# Reading the interface of a minibinder for ribonuclease VapC

The target is ribonuclease VapC from Clostridiales Family XVII. Incertae Sedis: MAETVHVDANVILRLLLGEPEPQARAAEALFARAARGEFRIRIHPAVLAEVVYVLTSPRVAGLPRRRVTDALRALLTLDGVEVPDLEPTLAALRRFEETSLDWVDCLLLSYGPELPVYTFDEAVIRAGGRTP

The starting minibinder has 89 residues: DEDREEVLRLIRNQKSPEFAANLEKNAEALVRFLDKVSGGAAKIDLSGYSDEQIDRLIKDILLALIIYLFSDDDATRARFAALAAEIGR

A model of the two together, with the target as the first chain:
């Protein structure tokens, strides 16, 4: 049975951003080993949230949402890679690229109506959230 | 942006029984696609490759195509081209 390991946000960021080069190459090698079945890589929801924030926030990298979600959708479906709740996470990526909602709001809303979201944010309420 | 949509389709389809049933043919298509989107950086001849080598090559190419999806400027495209050339070595 193959081992399961975590990665932190920087491993994913080095993979996608490509710098510093030695760390980017190490991240590439790690994911290639997982794809070959040497172990599985589990991406924790908190790690994914950090990656999304760093890549898309205008205060940080400020990249277009669709560029980020395309790459993450592909990464999360790559052989050897897993997330705890794949289907809600994929739905959240679609919601994130289609709206201006923050990532965590997209994720919470994508778990469905049996897990209601309480919020004070008008935009989240319009998207299906509830006022406390 | 037909090439980006094709990458997403290829990554999704790698798990299908049809893909596995036609491994060498699918590898040839992936090599041709990698050559196209890398601007000719990868020239791979599959003659002599074992099934295990073909499988490893496919997985290396698909991971590289994730880098391609993220490339949107000269630096990230140059990185992708270098990776494609390394795979082609």
């Amino acid at each position: 049975m193959a081992e399961t390991v975590h990665v932190d946000a920087n491993v994913i960021l080095r993979l996608l951003l490509g710098e510093p080069e030695p760390q980017a190459r190490a991240a590439e090698a790690l994911f290639a080993r997982a794809a070959r079945g040497e172990f599985r890589i589990r991406i924790h929801p908190a790690v994914l949230a950090e990656v999304v924030y760093v890549l898309t926030s205008p205060r940080v990298a400020g990249l277009p949402r669709r560029r980020v979600t395309d790459a993450l959708r592909a990464l999360l479906t790559l052989d050897g890679v897993e997330v705890p709740d794949l289907e809600p996470t994929l739905a959240a990526l679609r919601r994130f690229e289609e709206t201006s909602l923050d990532w965590v709001d997209c994720l919470l809303l994508s778990y469905g109506p049996e897990l209601p979201v309480y919020t004070f944010d008008e935009a989240v309420i319009r998207a299906g959230g509830r006022t406390p | 942006d037909e090439d980006r949509e094709e990458v997403l389709r290829l990554i999704r389809n790698q798990k299908s029984p049809e893909f596995a049933a036609n491994l060498e043919k699918n590898a040839e298509a992936l090599v041709r696609f990698l050559d196209k989107v890398s601007g000719g950086a990868a020239k791979i001849d599959l003659s002599g490759y074992s099934d295990e080598q073909i499988d490893r090559l496919i997985k290396d190419i698909l991971l590289a195509l994730i880098i391609y999806l993220f490339s949107d400027d000269d630096a990230t495209r140059a990185r992708f081209a270098a990776l494609a050339a390394e795979i082609g070595r």

The target's site is mostly helical, with nonpolar residues such as Leu15, Leu16, Ala74 and Leu78 alongside charged ones such as Glu28, Arg67 and Asp79. All structures and binding effects here are computed predictions, not measurements.

Each mutant is made from, and compared with, the best design so far, called the template. Residues belong to the binder unless assigned to the target.

## Phenylalanine in place of Ile66

Problem: Does this helix 3 replacement enhance affinity?

Solution: No, predicted affinity is diminished. Ile66 rests against target Ala74, Leu75 and Leu78. The ring also reaches target Leu15 and Leu16, but Phe70 loses target Leu55 and Val68, suggesting that the added bulk displaces a neighbor.

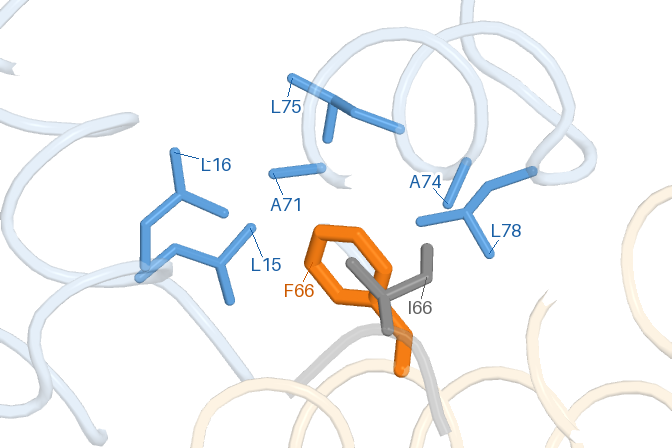
Phenylalanine (new, orange) in place of Ile66 (old, gray), with target residues including Leu16, Ala74 and Leu78 in blue. Dashes in these pictures mark polar contacts in a single prediction; the description keeps to bonds found in a majority of the models.

## Aspartate in place of Glu5, arginine in place of Lys59

Problem: Is it fair to say this charge-preserving mutant outperforms the template?

Solution: No, predicted binding is on par, so the template stays. In helix 1, the shorter Asp5 loses the salt bridge to target Arg66. In helix 3, Arg59 gains one to target Asp79. The effects may cancel.

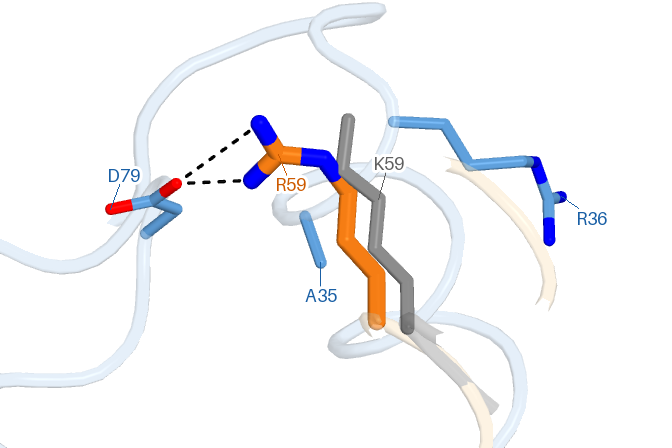
Arginine in place of Lys59, with target Ala35, Arg36 and Asp79.

## Valine in place of Ile66

Problem: With valine here, does the binder hold on as well as before?

Solution: Yes, and far better in the prediction. One carbon smaller, valine still meets target Ala74, Leu75 and Leu78, while Ile11 gains target Thr77 and Leu69 gains target Asp70. The helices may be settling closer. This mutant becomes the template.

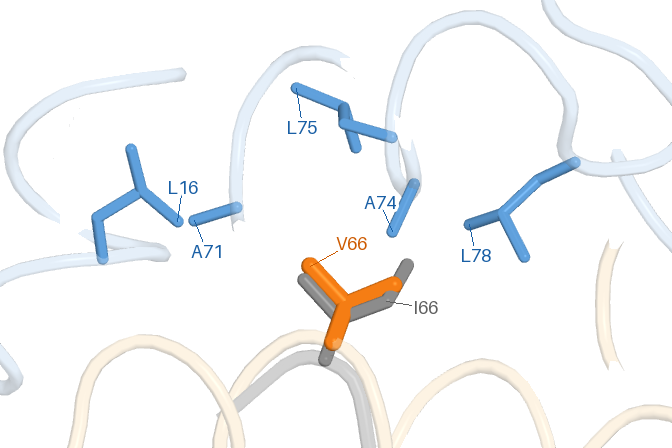
Valine in place of Ile66, with target Ala74, Leu75 and Leu78.

## Glutamine in place of Phe70, serine in place of Thr76

Problem: Does this pair weaken or strengthen binding?

Solution: It greatly weakens predicted binding. From helix 3, Phe70 nestles among target Leu16, Leu17, Leu55, Leu63, Arg67, Val68 and Ala71. Polar glutamine keeps a backbone hydrogen bond but packs against only target Leu16 and Ala71. Thr76 in helix 4 merely grazes target Arg67, so the lost ring is the likelier cause, though it is not tested alone.

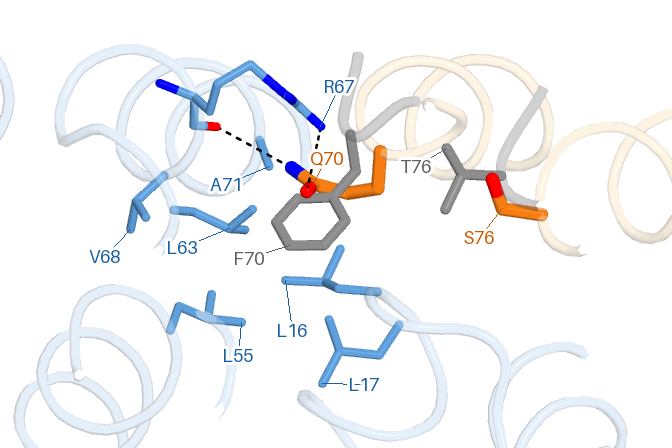
Glutamine in place of Phe70 and serine in place of Thr76, with target Leu16, Arg67 and Ala71.

## Phenylalanine in place of Leu69

Problem: Does a ring at this helix 3 position enhance affinity?

Solution: No, computed affinity falls sharply. Leu69 lies against target Asp70 and Ala71, and the ring trades the latter for target Ala74. Ile11 and Lys15 lose contacts with target Thr77 and Asp79, perhaps because the bulk shifts helix 1.

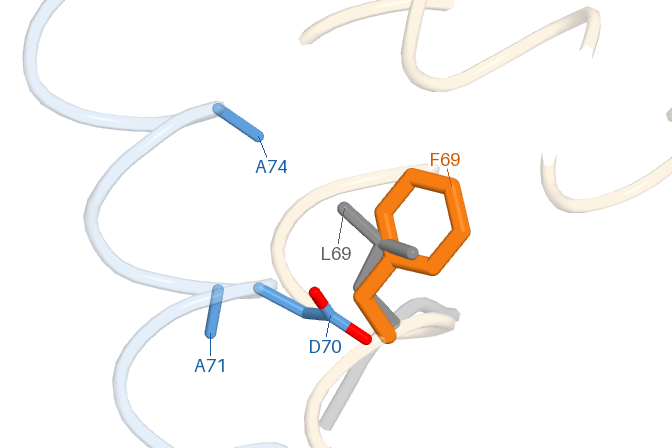
Phenylalanine in place of Leu69, with target Asp70, Ala71 and Ala74.

## Alanine in place of Asp72

Problem: Can we say this loop mutant outperforms the template?

Solution: No, it is predicted to underperform. Alanine touches target Leu63 but cannot reproduce aspartate's salt bridge to target Arg67. Arg79 also loses its hydrogen bonds to the target backbone. Both losses plausibly contribute.

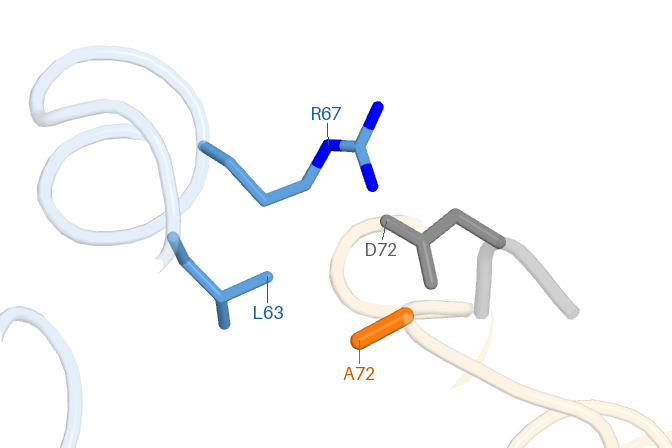
Alanine in place of Asp72, with target Leu63 and Arg67 and the old binder laid onto the new pose.

## Arginine in place of Lys15, alanine in place of Asp72

Problem: Does this mutant hold on as well as the template?

Solution: No, its modelled hold is weaker. In helix 1, Arg15 keeps lysine's contacts with target Thr77 but loses the salt bridge to target Asp79. Ala72 again gives up the bridge to target Arg67. Since Ala72 alone is unfavorable, arginine's share is unclear.

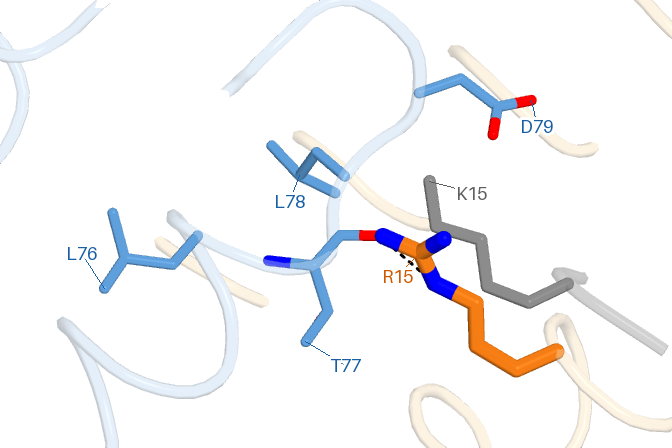
Arginine in place of Lys15, with target Thr77 and Asp79.

## Tyrosine in place of Phe70, glutamate in place of Asp72

Problem: Do these conservative replacements weaken or strengthen binding?

Solution: They greatly weaken predicted binding. Glu72 preserves the salt bridge, but Tyr70 loses contact with target Arg67 and Val68. Its hydroxyl may suit the leucine-lined pocket poorly, although the longer glutamate could also matter.

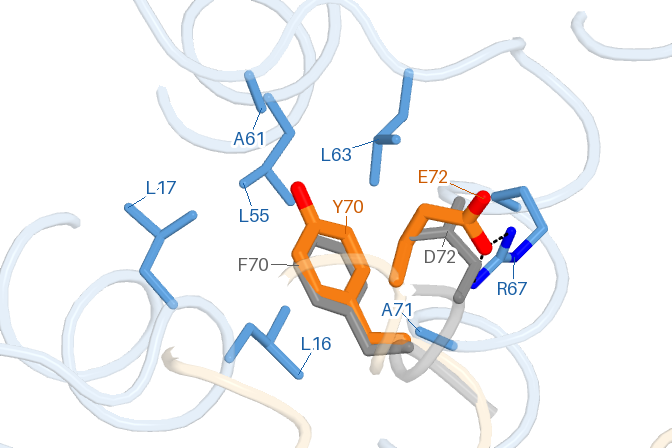
Tyrosine in place of Phe70 and glutamate in place of Asp72, with target Leu55, Leu63 and Arg67.

## Alanine in place of Val66

Problem: Does a still smaller side chain enhance affinity?

Solution: No, expected affinity is diminished. Alanine keeps target Ala74 but no longer reaches target Leu75 or Leu78. Taken with isoleucine and phenylalanine, this suggests a size optimum near valine.

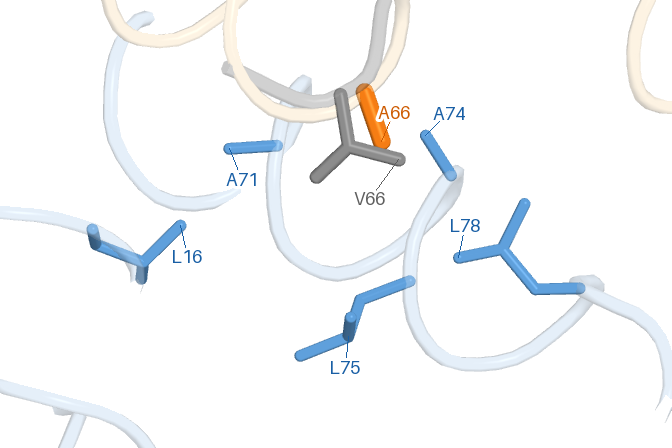
Alanine in place of Val66, with target Ala74, Leu75 and Leu78.

## Methionine in place of Lys15

Problem: Does the methionine mutant outperform the template?

Solution: No, its predicted binding is far worse. Methionine still touches target Thr77. Lacking lysine's charged amino group, however, it loses the hydrogen bond to that residue's backbone and the salt bridge to target Asp79. Packing alone seems insufficient here.

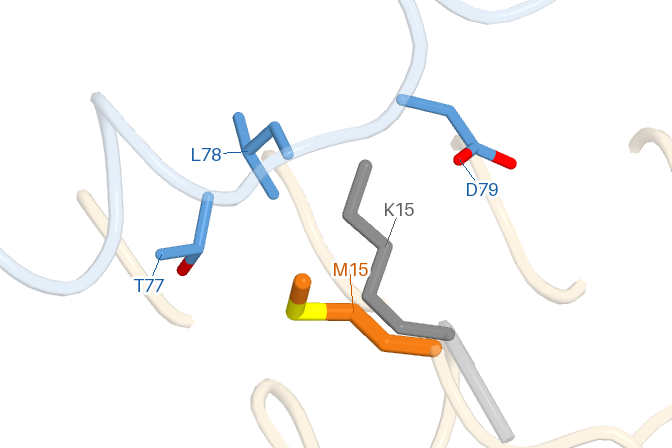
Methionine in place of Lys15, with target Thr77, Leu78 and Asp79.

## Arginine in place of Lys59, isoleucine in place of Leu62

Problem: Does this helix 3 mutant hold on as well as the template?

Solution: No, its computed hold is much weaker. Arg59 trades a hydrogen bond to the backbone of target Ala35 for a salt bridge to target Asp79. Ile62 presses closer to target Leu78, while Ile11 and Leu69 lose packing. Arg59 is tolerated in an earlier pair, so isoleucine's branching is a suspect, though unproven.

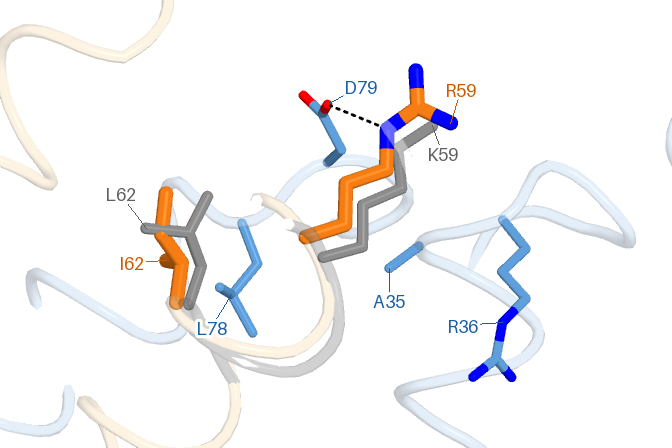
Arginine in place of Lys59 and isoleucine in place of Leu62, with target Ala35, Leu78 and Asp79.

## Glutamate in place of Arg79

Problem: Does this charge reversal in helix 4 weaken or strengthen binding?

Solution: It weakens predicted binding. Arg79 donates hydrogen bonds to the backbone of target Leu15 and Leu16 and pairs with target Glu28. Glutamate does neither, and probably repels that acid.

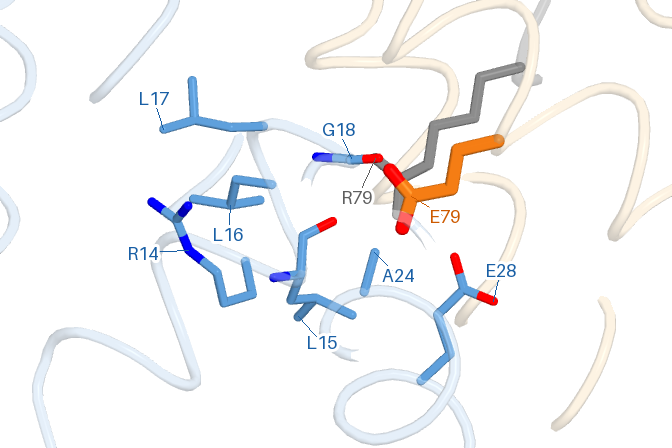
Glutamate in place of Arg79, with target Leu15, Leu16, Gly18 and Glu28.

## Lysine in place of Ala75, isoleucine in place of Leu83

Problem: Does this helix 4 pair enhance affinity?

Solution: Yes, predicted affinity is enhanced. Ala75 has no lasting partner, whereas Lys75 forms a salt bridge with target Glu19. Either side chain at position 83 only brushes target Glu28. The new bridge is a plausible cause, though neither replacement is isolated. Both enter the template.

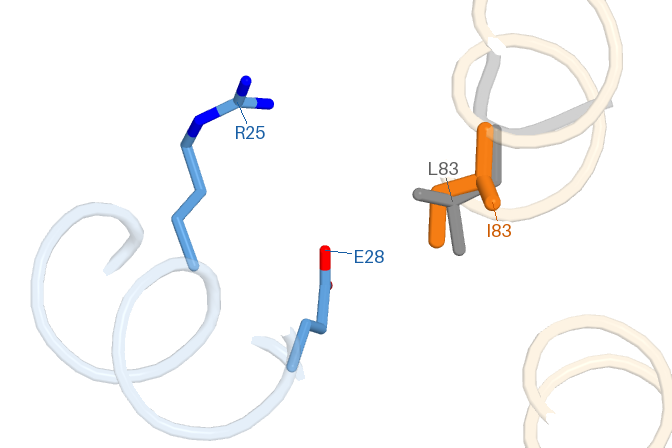
Isoleucine in place of Leu83, with target Arg25 and Glu28.

## Tyrosine in place of Arg56, aspartate in place of Phe70

Problem: Is it fair to say this helix 3 mutant outperforms the template?

Solution: No, predicted binding is far worse, and the pose is too uncertain for contacts to explain it. Tyrosine removes a positive charge beside target Arg36, but burying aspartate in Phe70's nonpolar pocket would presumably be costly.

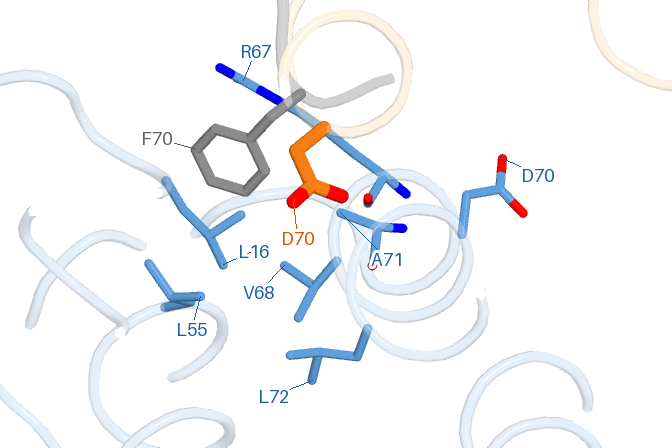
Aspartate in place of Phe70, laid onto the earlier design's pose, with target Leu16, Leu55 and Val68.

## Phenylalanine in place of Leu8

Problem: With this ring in helix 1, does the binder hold on as well as before?

Solution: Yes, and even better in the model. Leu8 only skims target Asp70 and Ala74, while Phe8 lies against both and target Arg73, apparently filling spare room. Lys59 gains a salt bridge to target Asp79, and Asp73 takes over Asp72's bridge to target Arg67. Phe8 joins the template.

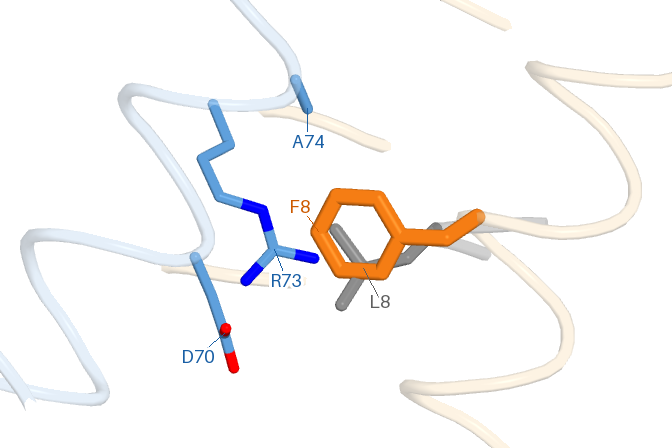
Phenylalanine in place of Leu8, with target Asp70, Arg73 and Ala74.

## Leucine in place of Phe8, arginine in place of Phe70

Problem: Do these replacements weaken or strengthen binding?

Solution: They greatly weaken predicted binding. Leu8 retains only target Asp70. Arg70 pairs with target Glu28 but abandons target Leu55, Leu63 and Ala71. The salt bridge apparently cannot repay the packing lost at both positions.

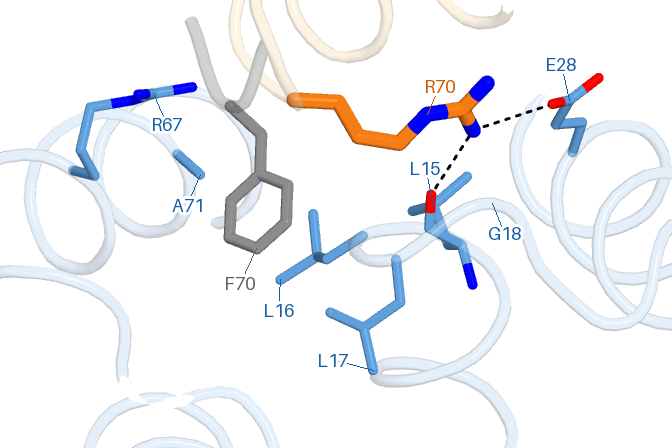
Arginine in place of Phe70, with target Leu15, Leu16, Leu17 and Glu28.

## Alanine in place of Phe8, isoleucine in place of Arg79

Problem: Does this mutant show enhanced affinity?

Solution: No, computed affinity is greatly diminished. Neither new side chain keeps a stable target contact. Losing Phe8's packing and Arg79's polar bonds together probably accounts for the drop.

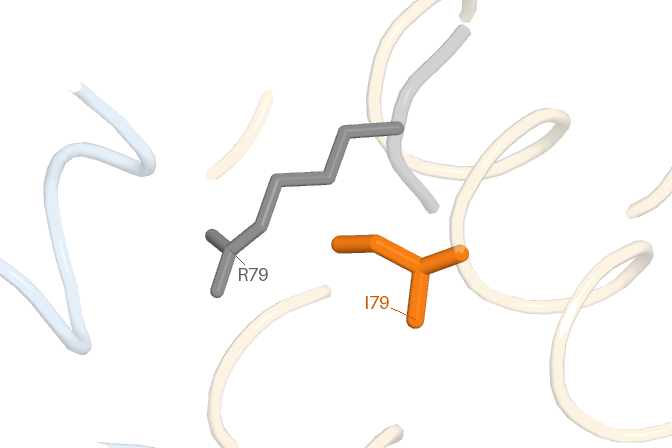
Isoleucine in place of Arg79, with the old binder laid onto the new pose and no target residue near enough to draw.

## What this target wants

The best design carries Phe8, Val66, Lys75 and Ile83. It is predicted to bind far better than the start, with a confidently modelled interface.

Its sequence is: DEDREEVFRLIRNQKSPEFAANLEKNAEALVRFLDKVSGGAAKIDLSGYSDEQIDRLIKDILLALVIYLFSDDDKTRARFAAIAAEIGR

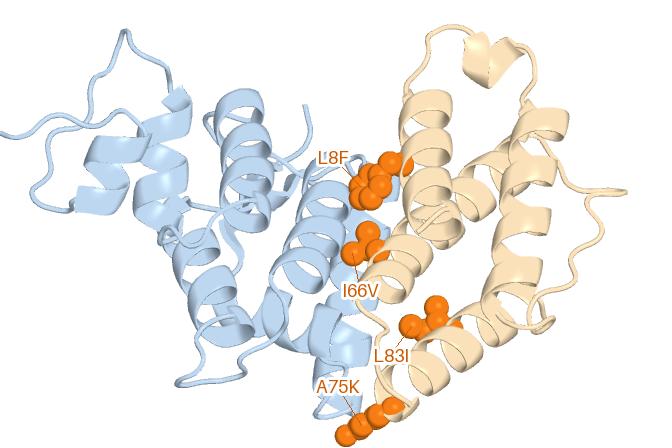
The final complex, with the target pale blue, the binder pale orange and the changed side chains as orange spheres.

The predictions favor a closely fitted nonpolar center on helix 3: phenylalanine at 70 in the target's leucine-rich pocket, valine at 66 and leucine at 69. On helix 1, they favor an aromatic ring at 8.

Around that center, they favor complementary charges: Lys15 for target Asp79, Arg79 for target Glu28 and nearby backbone, an acidic loop at 72 and 73 for target Arg67, and probably Lys75 for target Glu19.

They disfavor phenylalanine at 66 or 69, alanine at 66, removing the charge at 15 or 72, and reversing it at 79. Polar or charged replacements at 70 also look best avoided, although each appears only alongside a second replacement.